# Designing a minibinder against the ribosomal silencing factor RsfS

The target is RsfS from Clostridia, a bacterial protein that keeps the ribosomal subunits from joining.

Target sequence, possibly a single domain: MQEKELALQATQILYDHRAQDILGLRVAHLTVVTDYLVIASGTNALHVRALQEYLEEELEKKGVVRRRVEGEASGRWVVLDYGSVIVHLFHPEERAYYRLERLWDDGQNRLELPFNEDELVRERV

Starting minibinder, 67 residues: GEYLVLVKDEDGDTYFFIVEPDGDIIKITVNDSDFDIEVKKDKDMYNAEVKDEDGDKYYFSIAKLPN

The target site spans strands bearing Arg67, Arg68, Trp77 and Asp81, a loop from Leu30 to Thr34, and a helical stretch from Tyr97 to Trp104. The binder meets it mainly with its first, second, fifth and sixth strands and its C-terminal tail.

All structures and binding effects here come from computation, not measurement. In each trial a script makes substitutions in the parent, the best design so far, and the result is compared with that parent.

## Trial 1: E2D/V7D/A63Q/K64D

In the model, E2D/V7D/A63Q/K64D renders the binder far less sticky toward the target. The parent's Ala63 rests against target Leu103, Glu2 and Lys64 only graze the target, and Val7 has no lasting contact. The variant cannot be placed reliably. Aspartate suits strands poorly, so positions 7 and 64 may disturb the binder's own sheet. The parent stays.

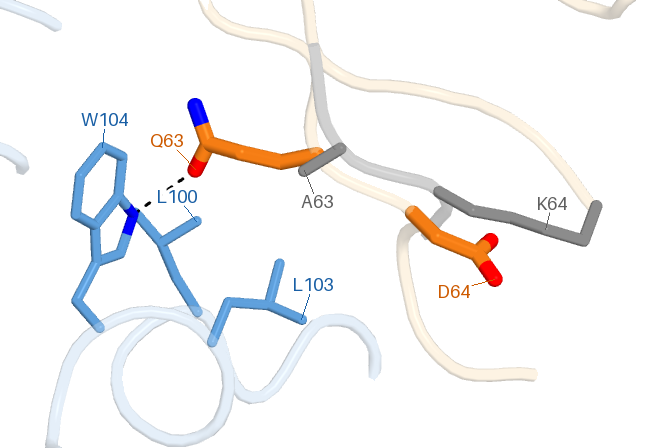
A63Q and K64D near target Leu100, Leu103 and Trp104, with old side chains gray, new ones orange and target residues blue. Dashes in these pictures mark polar contacts in a single prediction; the description keeps to bonds found in a majority of the models.

## Trial 2: Y15H/I18L

On this prediction, Y15H/I18L would make binding about the same. Binder Tyr15 lies against target Arg68, whereas the smaller histidine only brushes it and Glu70. Leu18 keeps isoleucine's contact with target Trp77 and also reaches Tyr98, which binder Pro66 leaves. These shifts may cancel, and neither substitution is kept.

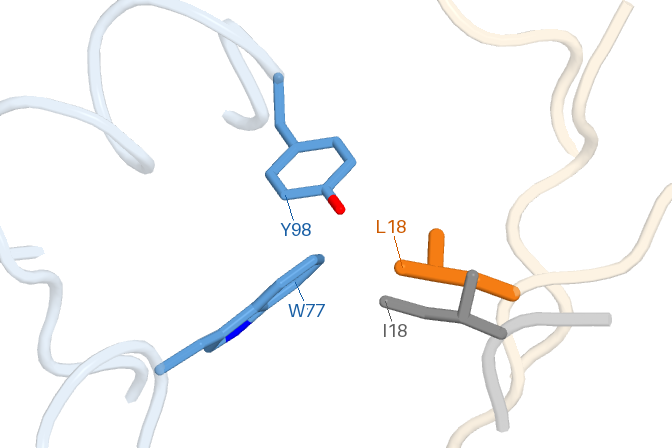
I18L beside target Trp77 and Tyr98.

## Trial 3: M45I/P66V

Swapping in M45I/P66V is expected to leave an about equally good binder. Ile45 preserves methionine's hydrophobic contact with target Trp104 and adds Leu103, while binder Leu6 also meets Trp104. Val66, however, gives up proline's contact with target Tyr98. Packing seems to be redistributed without net benefit, and the parent stands.

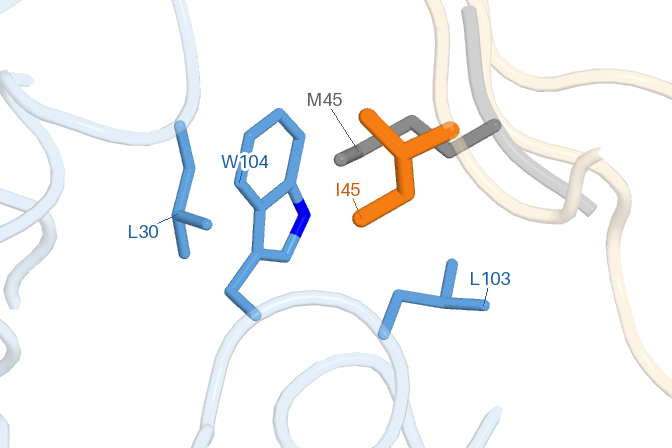
M45I with target Leu30, Leu103 and Trp104.

## Trial 4: K8H/Y15I

Probably, K8H/Y15I leaves the binder binding much less tightly. In the parent, the hydrocarbon stem of Lys8 lies on target Val33 and the Tyr15 ring on Arg68. Histidine lacks lysine's reach and isoleucine lacks a flat face, but with no trustworthy model of the complex, either could be responsible. Both are discarded.

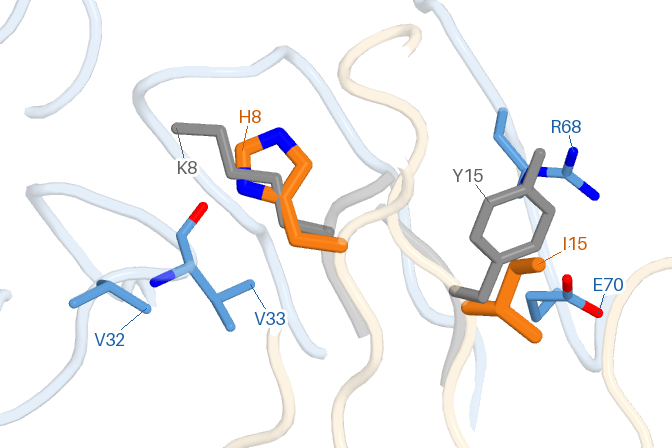
K8H and Y15I near target Val32, Val33, Arg68 and Glu70.

## Trial 5: K8V/N67L

Owing to K8V/N67L, the predicted complex weakens sharply, and no dependable binding arrangement emerges. The binder's Asn67 has only a glancing contact with target Tyr97 to lose. Suspicion therefore falls again on Lys8: valine could match target Val33 in hydrophobicity, but has neither lysine's length nor its charge. The parent is unchanged.

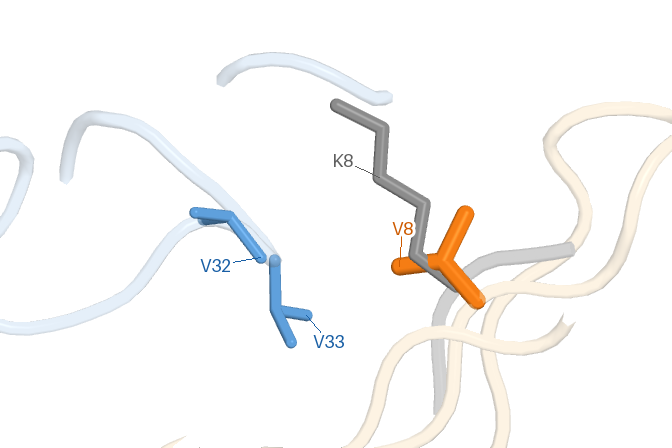
K8V beside target Val32 and Val33.

## Trial 6: L4M/S61N/N67D

As modelled, L4M/S61N/N67D renders the binder hardly more or less sticky. Met4 keeps leucine's contacts with target Trp77 and Leu100 and adds Trp104, and Asp67 gains a backbone hydrogen bond with target Tyr97. Asn61 loses serine's hydrogen bond to target Thr31, although binder Asn47 now supplies one, and binder Leu6 leaves target Val33. The exchanges appear to balance, and none is adopted.

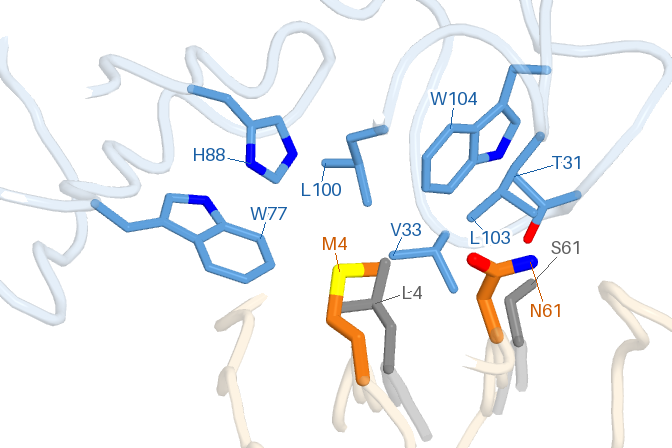
L4M and S61N among target Thr31, Val33, Trp77, Leu100 and Trp104.

## Trial 7: D11E/N67H

By this prediction, D11E/N67H would make binding stronger. Binder Asp11 only skims target Arg67, whereas Glu11 forms a backbone hydrogen bond with it. At the binder's tail, His67 turns asparagine's faint contact with target Tyr97 into packing and a hydrogen bond to its backbone, a dual role that suits a polar ring. Either gain could outweigh binder Pro66 leaving target Tyr98. This design becomes the parent.

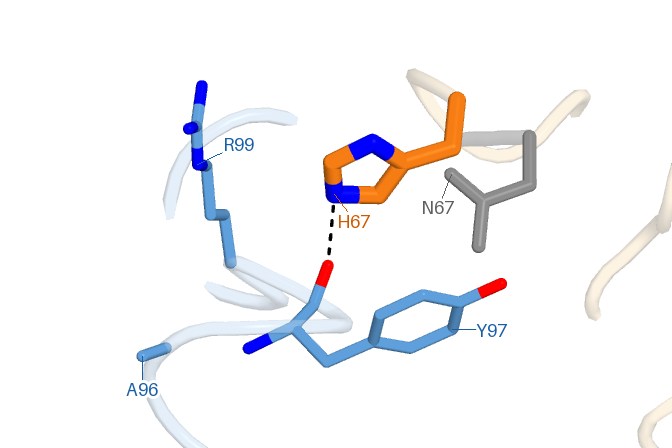
N67H beside target Ala96, Tyr97 and Arg99.

## Trial 8: E2I/K8T/Y15R

Swapping in E2I/K8T/Y15R is predicted to leave a far weaker binder, with no reliable placement on the target. This parent's Lys8 both lies against target Val33 and hydrogen-bonds to its backbone, which threonine is probably too short to do. Replacing Tyr15 with arginine also risks repulsion from target Arg68. Glu2 has little contact to lose. All three are dropped.

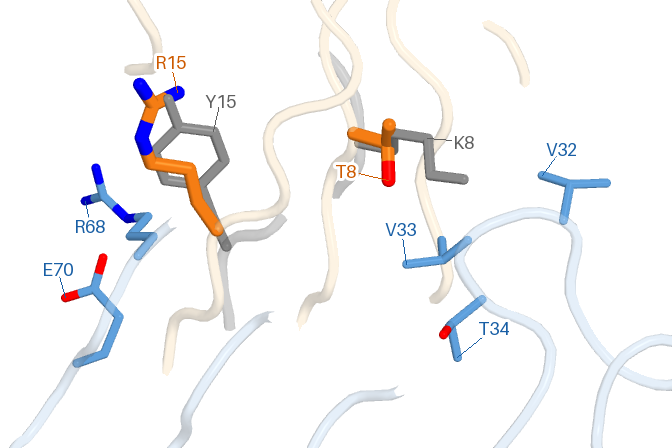
Y15R and K8T near target Val33, Thr34, Arg68 and Glu70.

## Trial 9: L6M/Y15H/E20K

L6M/Y15H/E20K probably leaves the binder binding more tightly. His15 keeps tyrosine's packing against target Arg68 and adds a hydrogen bond to it. Met6 touches target Val33 and Trp104 as leucine does, and position 20 makes no lasting contact with either charge. The new bond is a plausible cause, though His15 lacks it in trial 2 and is not tested alone. All three carry forward.

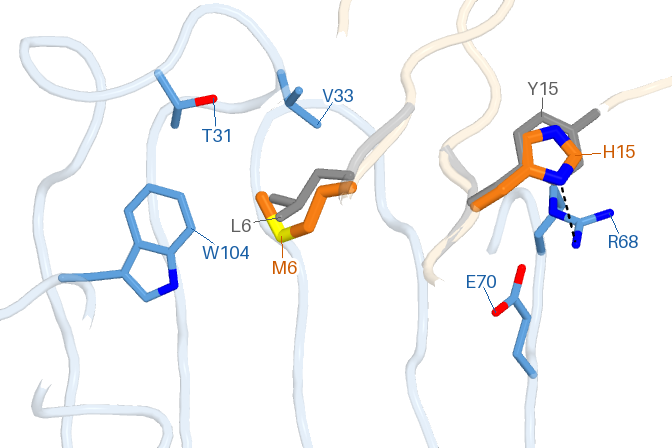
L6M and Y15H with target Val33, Arg68, Glu70 and Trp104.

## Trial 10: E49V/S61V/K64R

With E49V/S61V/K64R, the modelled complex weakens. Val61 fits against target Thr31, Val33 and Trp104 but cannot make serine's hydrogen bond to Thr31, although binder Asn47 gains one. Position 49 stays clear of the target, and Arg64 grazes target Leu103 as lysine does. Since Asn61 is tolerated in trial 6, polarity at 61 may matter more than that particular bond. The parent is retained.

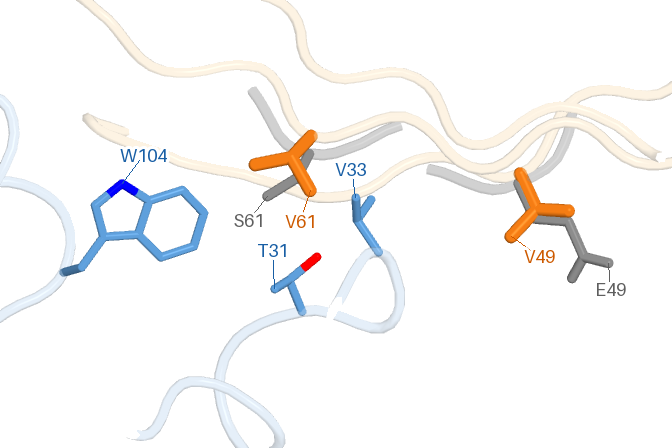
S61V and E49V, with target Thr31, Val33 and Trp104.

## Trial 11: E2K/G12E/M45L/Y59K

In the calculation, E2K/G12E/M45L/Y59K renders the binder stickier toward the target. Leu45 keeps methionine's contact with target Trp104 but loses Leu30, and Lys59 lies on target Val32 as tyrosine does. Glu12 gives up glycine's backbone hydrogen bond to target Arg67, and Lys2 has no lasting contact.

Elsewhere, binder Asn47 and Ser61 engage the target's Thr31 to Val33 segment more closely, while binder Thr14, Phe16 and Ala63 shed contacts. A closer grip on that loop may explain the gain, but no single substitution can be credited. This is the new parent.

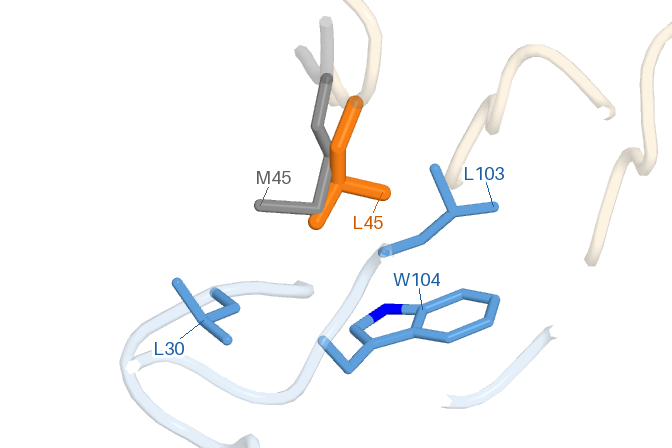
M45L near target Leu30, Leu103 and Trp104.

## Trial 12: I18L/E49V

On this prediction, I18L/E49V would strengthen binding. Leu18 sits against target Trp77 just as isoleucine does, and position 49 still makes no lasting contact, so the contacts do not explain the result. Valine's preference for strands might steady the binder. Both substitutions, previously rejected in other combinations, now enter the parent.

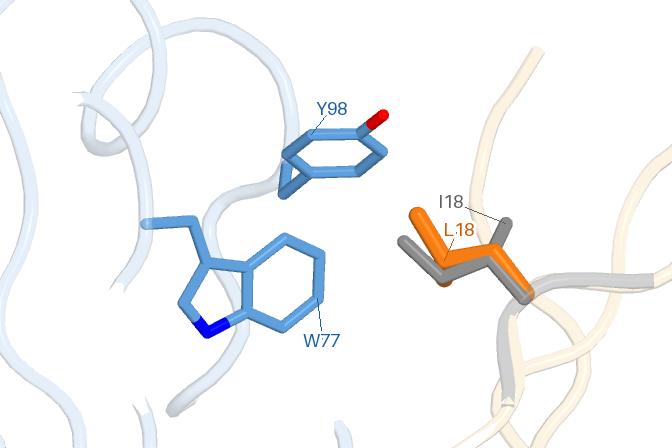
I18L next to target Trp77 and Tyr98.

## Trial 13: H15F/F16Y/F60W

Bringing in H15F/F16Y/F60W is expected to leave a much weaker binder. Phe15 still lies on target Arg68 but cannot form histidine's hydrogen bond. Tyr16 keeps phenylalanine's contacts with target Glu70, Val79 and Ile86, and Trp60 remains peripheral. Binder Thr14 loses its packing against target Asp81 and Ile86, suggesting that the larger rings unsettle the second strand. None is kept.

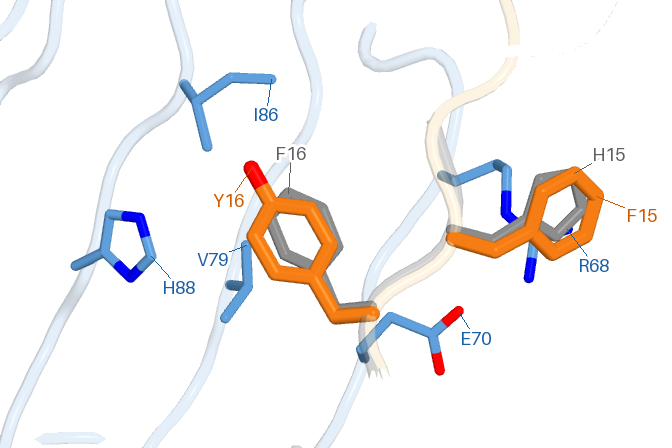
F16Y and H15F with target Arg68, Glu70, Val79 and Ile86.

## Trial 14: K8R/L45E

Most likely, K8R/L45E leaves the binder binding far less tightly. Arg8 preserves lysine's hydrogen bonds to the backbone of target Val33 and Gly83. Glu45 trades leucine's packing against target Trp104 for a hydrogen bond, and binder Leu4 loses target Leu100. Stripping water from a carboxylate in this hydrophobic patch is the likelier cost, though arginine is not cleared. The parent stays.

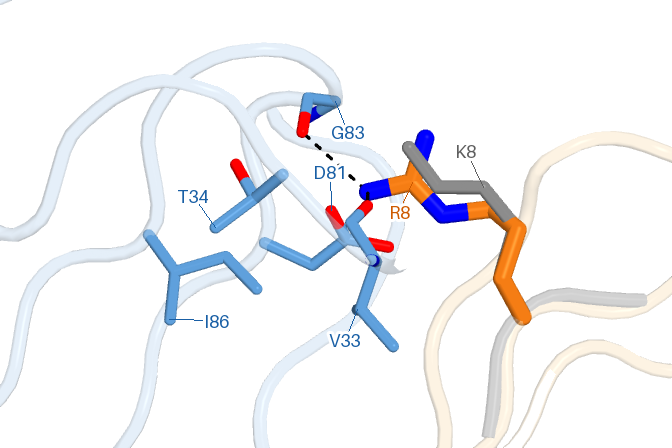
K8R among target Val33, Thr34, Asp81 and Gly83.

## Trial 15: M6L/E12G/H15Y/K59Y

Owing to M6L/E12G/H15Y/K59Y, the computed complex weakens. All four restore starting residues. Leu6 keeps target Val33 but loses Trp104, and Tyr15 lacks histidine's hydrogen bond to target Arg68. Gly12 regains its backbone bond to target Arg67, apparently without making up the difference, and Tyr59 still meets target Val32. The result supports the parent's residues as a group, and they remain.

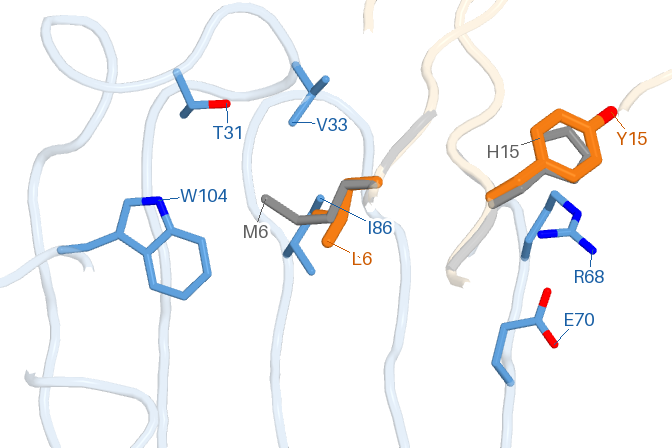
M6L and H15Y near target Val33, Arg68, Glu70 and Trp104.

## Trial 16: N47D/L65A

In the model, N47D/L65A renders the binder less sticky. Asp47 keeps the hydrogen bond to target Val32 and gains one to Thr31, but loses asparagine's bond to the Leu30 backbone, plausibly because a carboxylate cannot donate a hydrogen. Ala65 no longer reaches target Tyr98 as leucine does, although binder Leu18 now touches it. Either loss could matter, and the parent is kept.

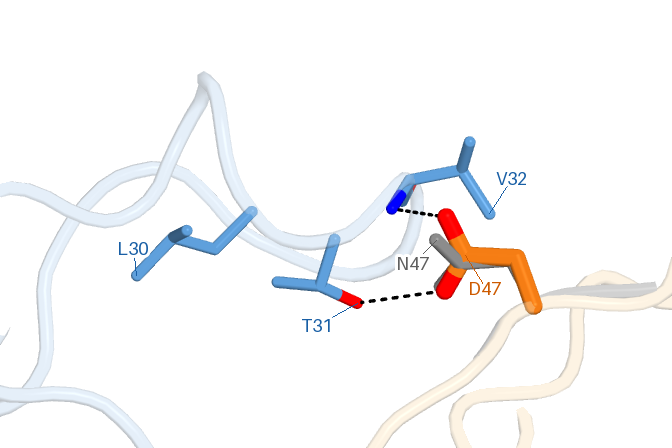
N47D against target Leu30, Thr31 and Val32.

## Trial 17: K8R/L18G/K59L/S61D

By this prediction, K8R/L18G/K59L/S61D would make binding much weaker, and the complex cannot be modelled with confidence. Gly18 removes the side chain that covers target Trp77 and may loosen its strand. Asp61 puts a charge where serine meets target Thr31 and Val33. Lys8 and Lys59, both against the same target loop, also change, so blame cannot be assigned. The variant is rejected.

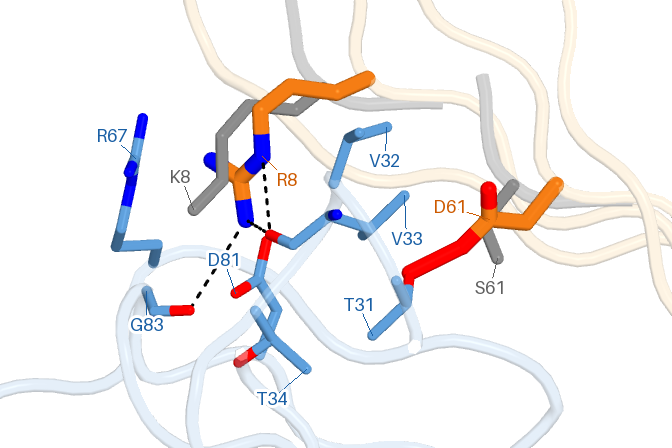
K8R and S61D near target Thr31, Val33, Asp81 and Gly83.

## Trial 18: D44K/K59Y

Swapping in D44K/K59Y is predicted to leave a weaker binder. Lys44 loses aspartate's slight contact with target Leu103, while Tyr59 rests on target Val32 as lysine does. Farther away, binder Leu4 leaves target Leu100 and Pro66 leaves Tyr98. The local contacts explain little, though both returns to Tyr59 accompany a predicted loss. The parent stands.

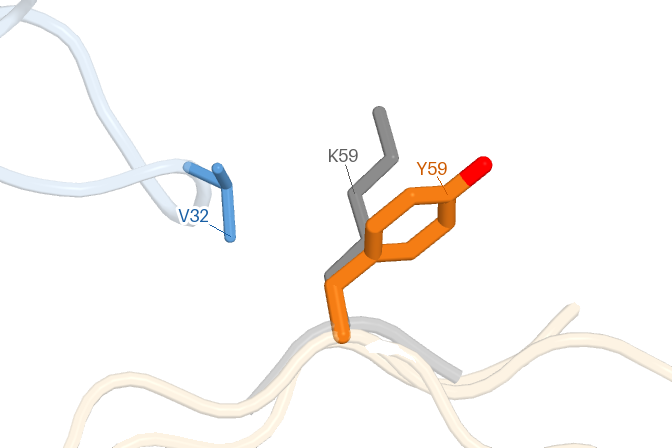
K59Y beside target Val32.

## The final design

The best design is the one from trial 12, carrying E2K/L6M/D11E/G12E/Y15H/I18L/E20K/M45L/E49V/Y59K/N67H. Its interface is modelled with confidence, and it is predicted to bind far better than the start.

Final sequence: GKYLVMVKDEEEDTHFFLVKPDGDIIKITVNDSDFDIEVKKDKDLYNAVVKDEDGDKYKFSIAKLPH

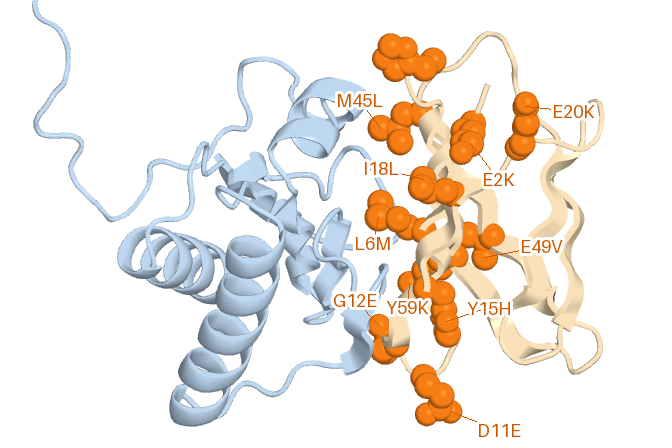
The whole final complex, with the target pale blue, the binder pale orange and side chains that differ from the start as orange spheres.

## What this target wants from a binder

The predictions favor hydrophobic side chains over the target's Trp77, Leu100 and Trp104, supplied by binder Leu4, Met6, Leu18 and Leu45, with a small Ala63 alongside. Similar hydrophobic residues are often tolerated. At the tail, binder Leu65 and Pro66 cover target Tyr98, and His67 offers a polar ring to Tyr97.

Along the target's strands, they favor backbone hydrogen bonds from binder Glu11 and Thr14, a salt bridge from Asp13 to target Arg67, a hydrogen-bonding His15 against target Arg68, and Phe16 over target Val79 and Ile86. At the target's Leu30 to Val33 loop, they favor side chains that both pack and hydrogen-bond, namely binder Lys8, Asn47 and Ser61, with Lys59 lying on target Val32.

The changes to avoid are replacing Lys8, putting an acid at binder position 45, 47 or 61, stripping the side chain from 18 or 65, and enlarging the rings at 15 and 16. Each appears only in designs with weaker predicted binding, but always alongside other substitutions, so each warning is an inference.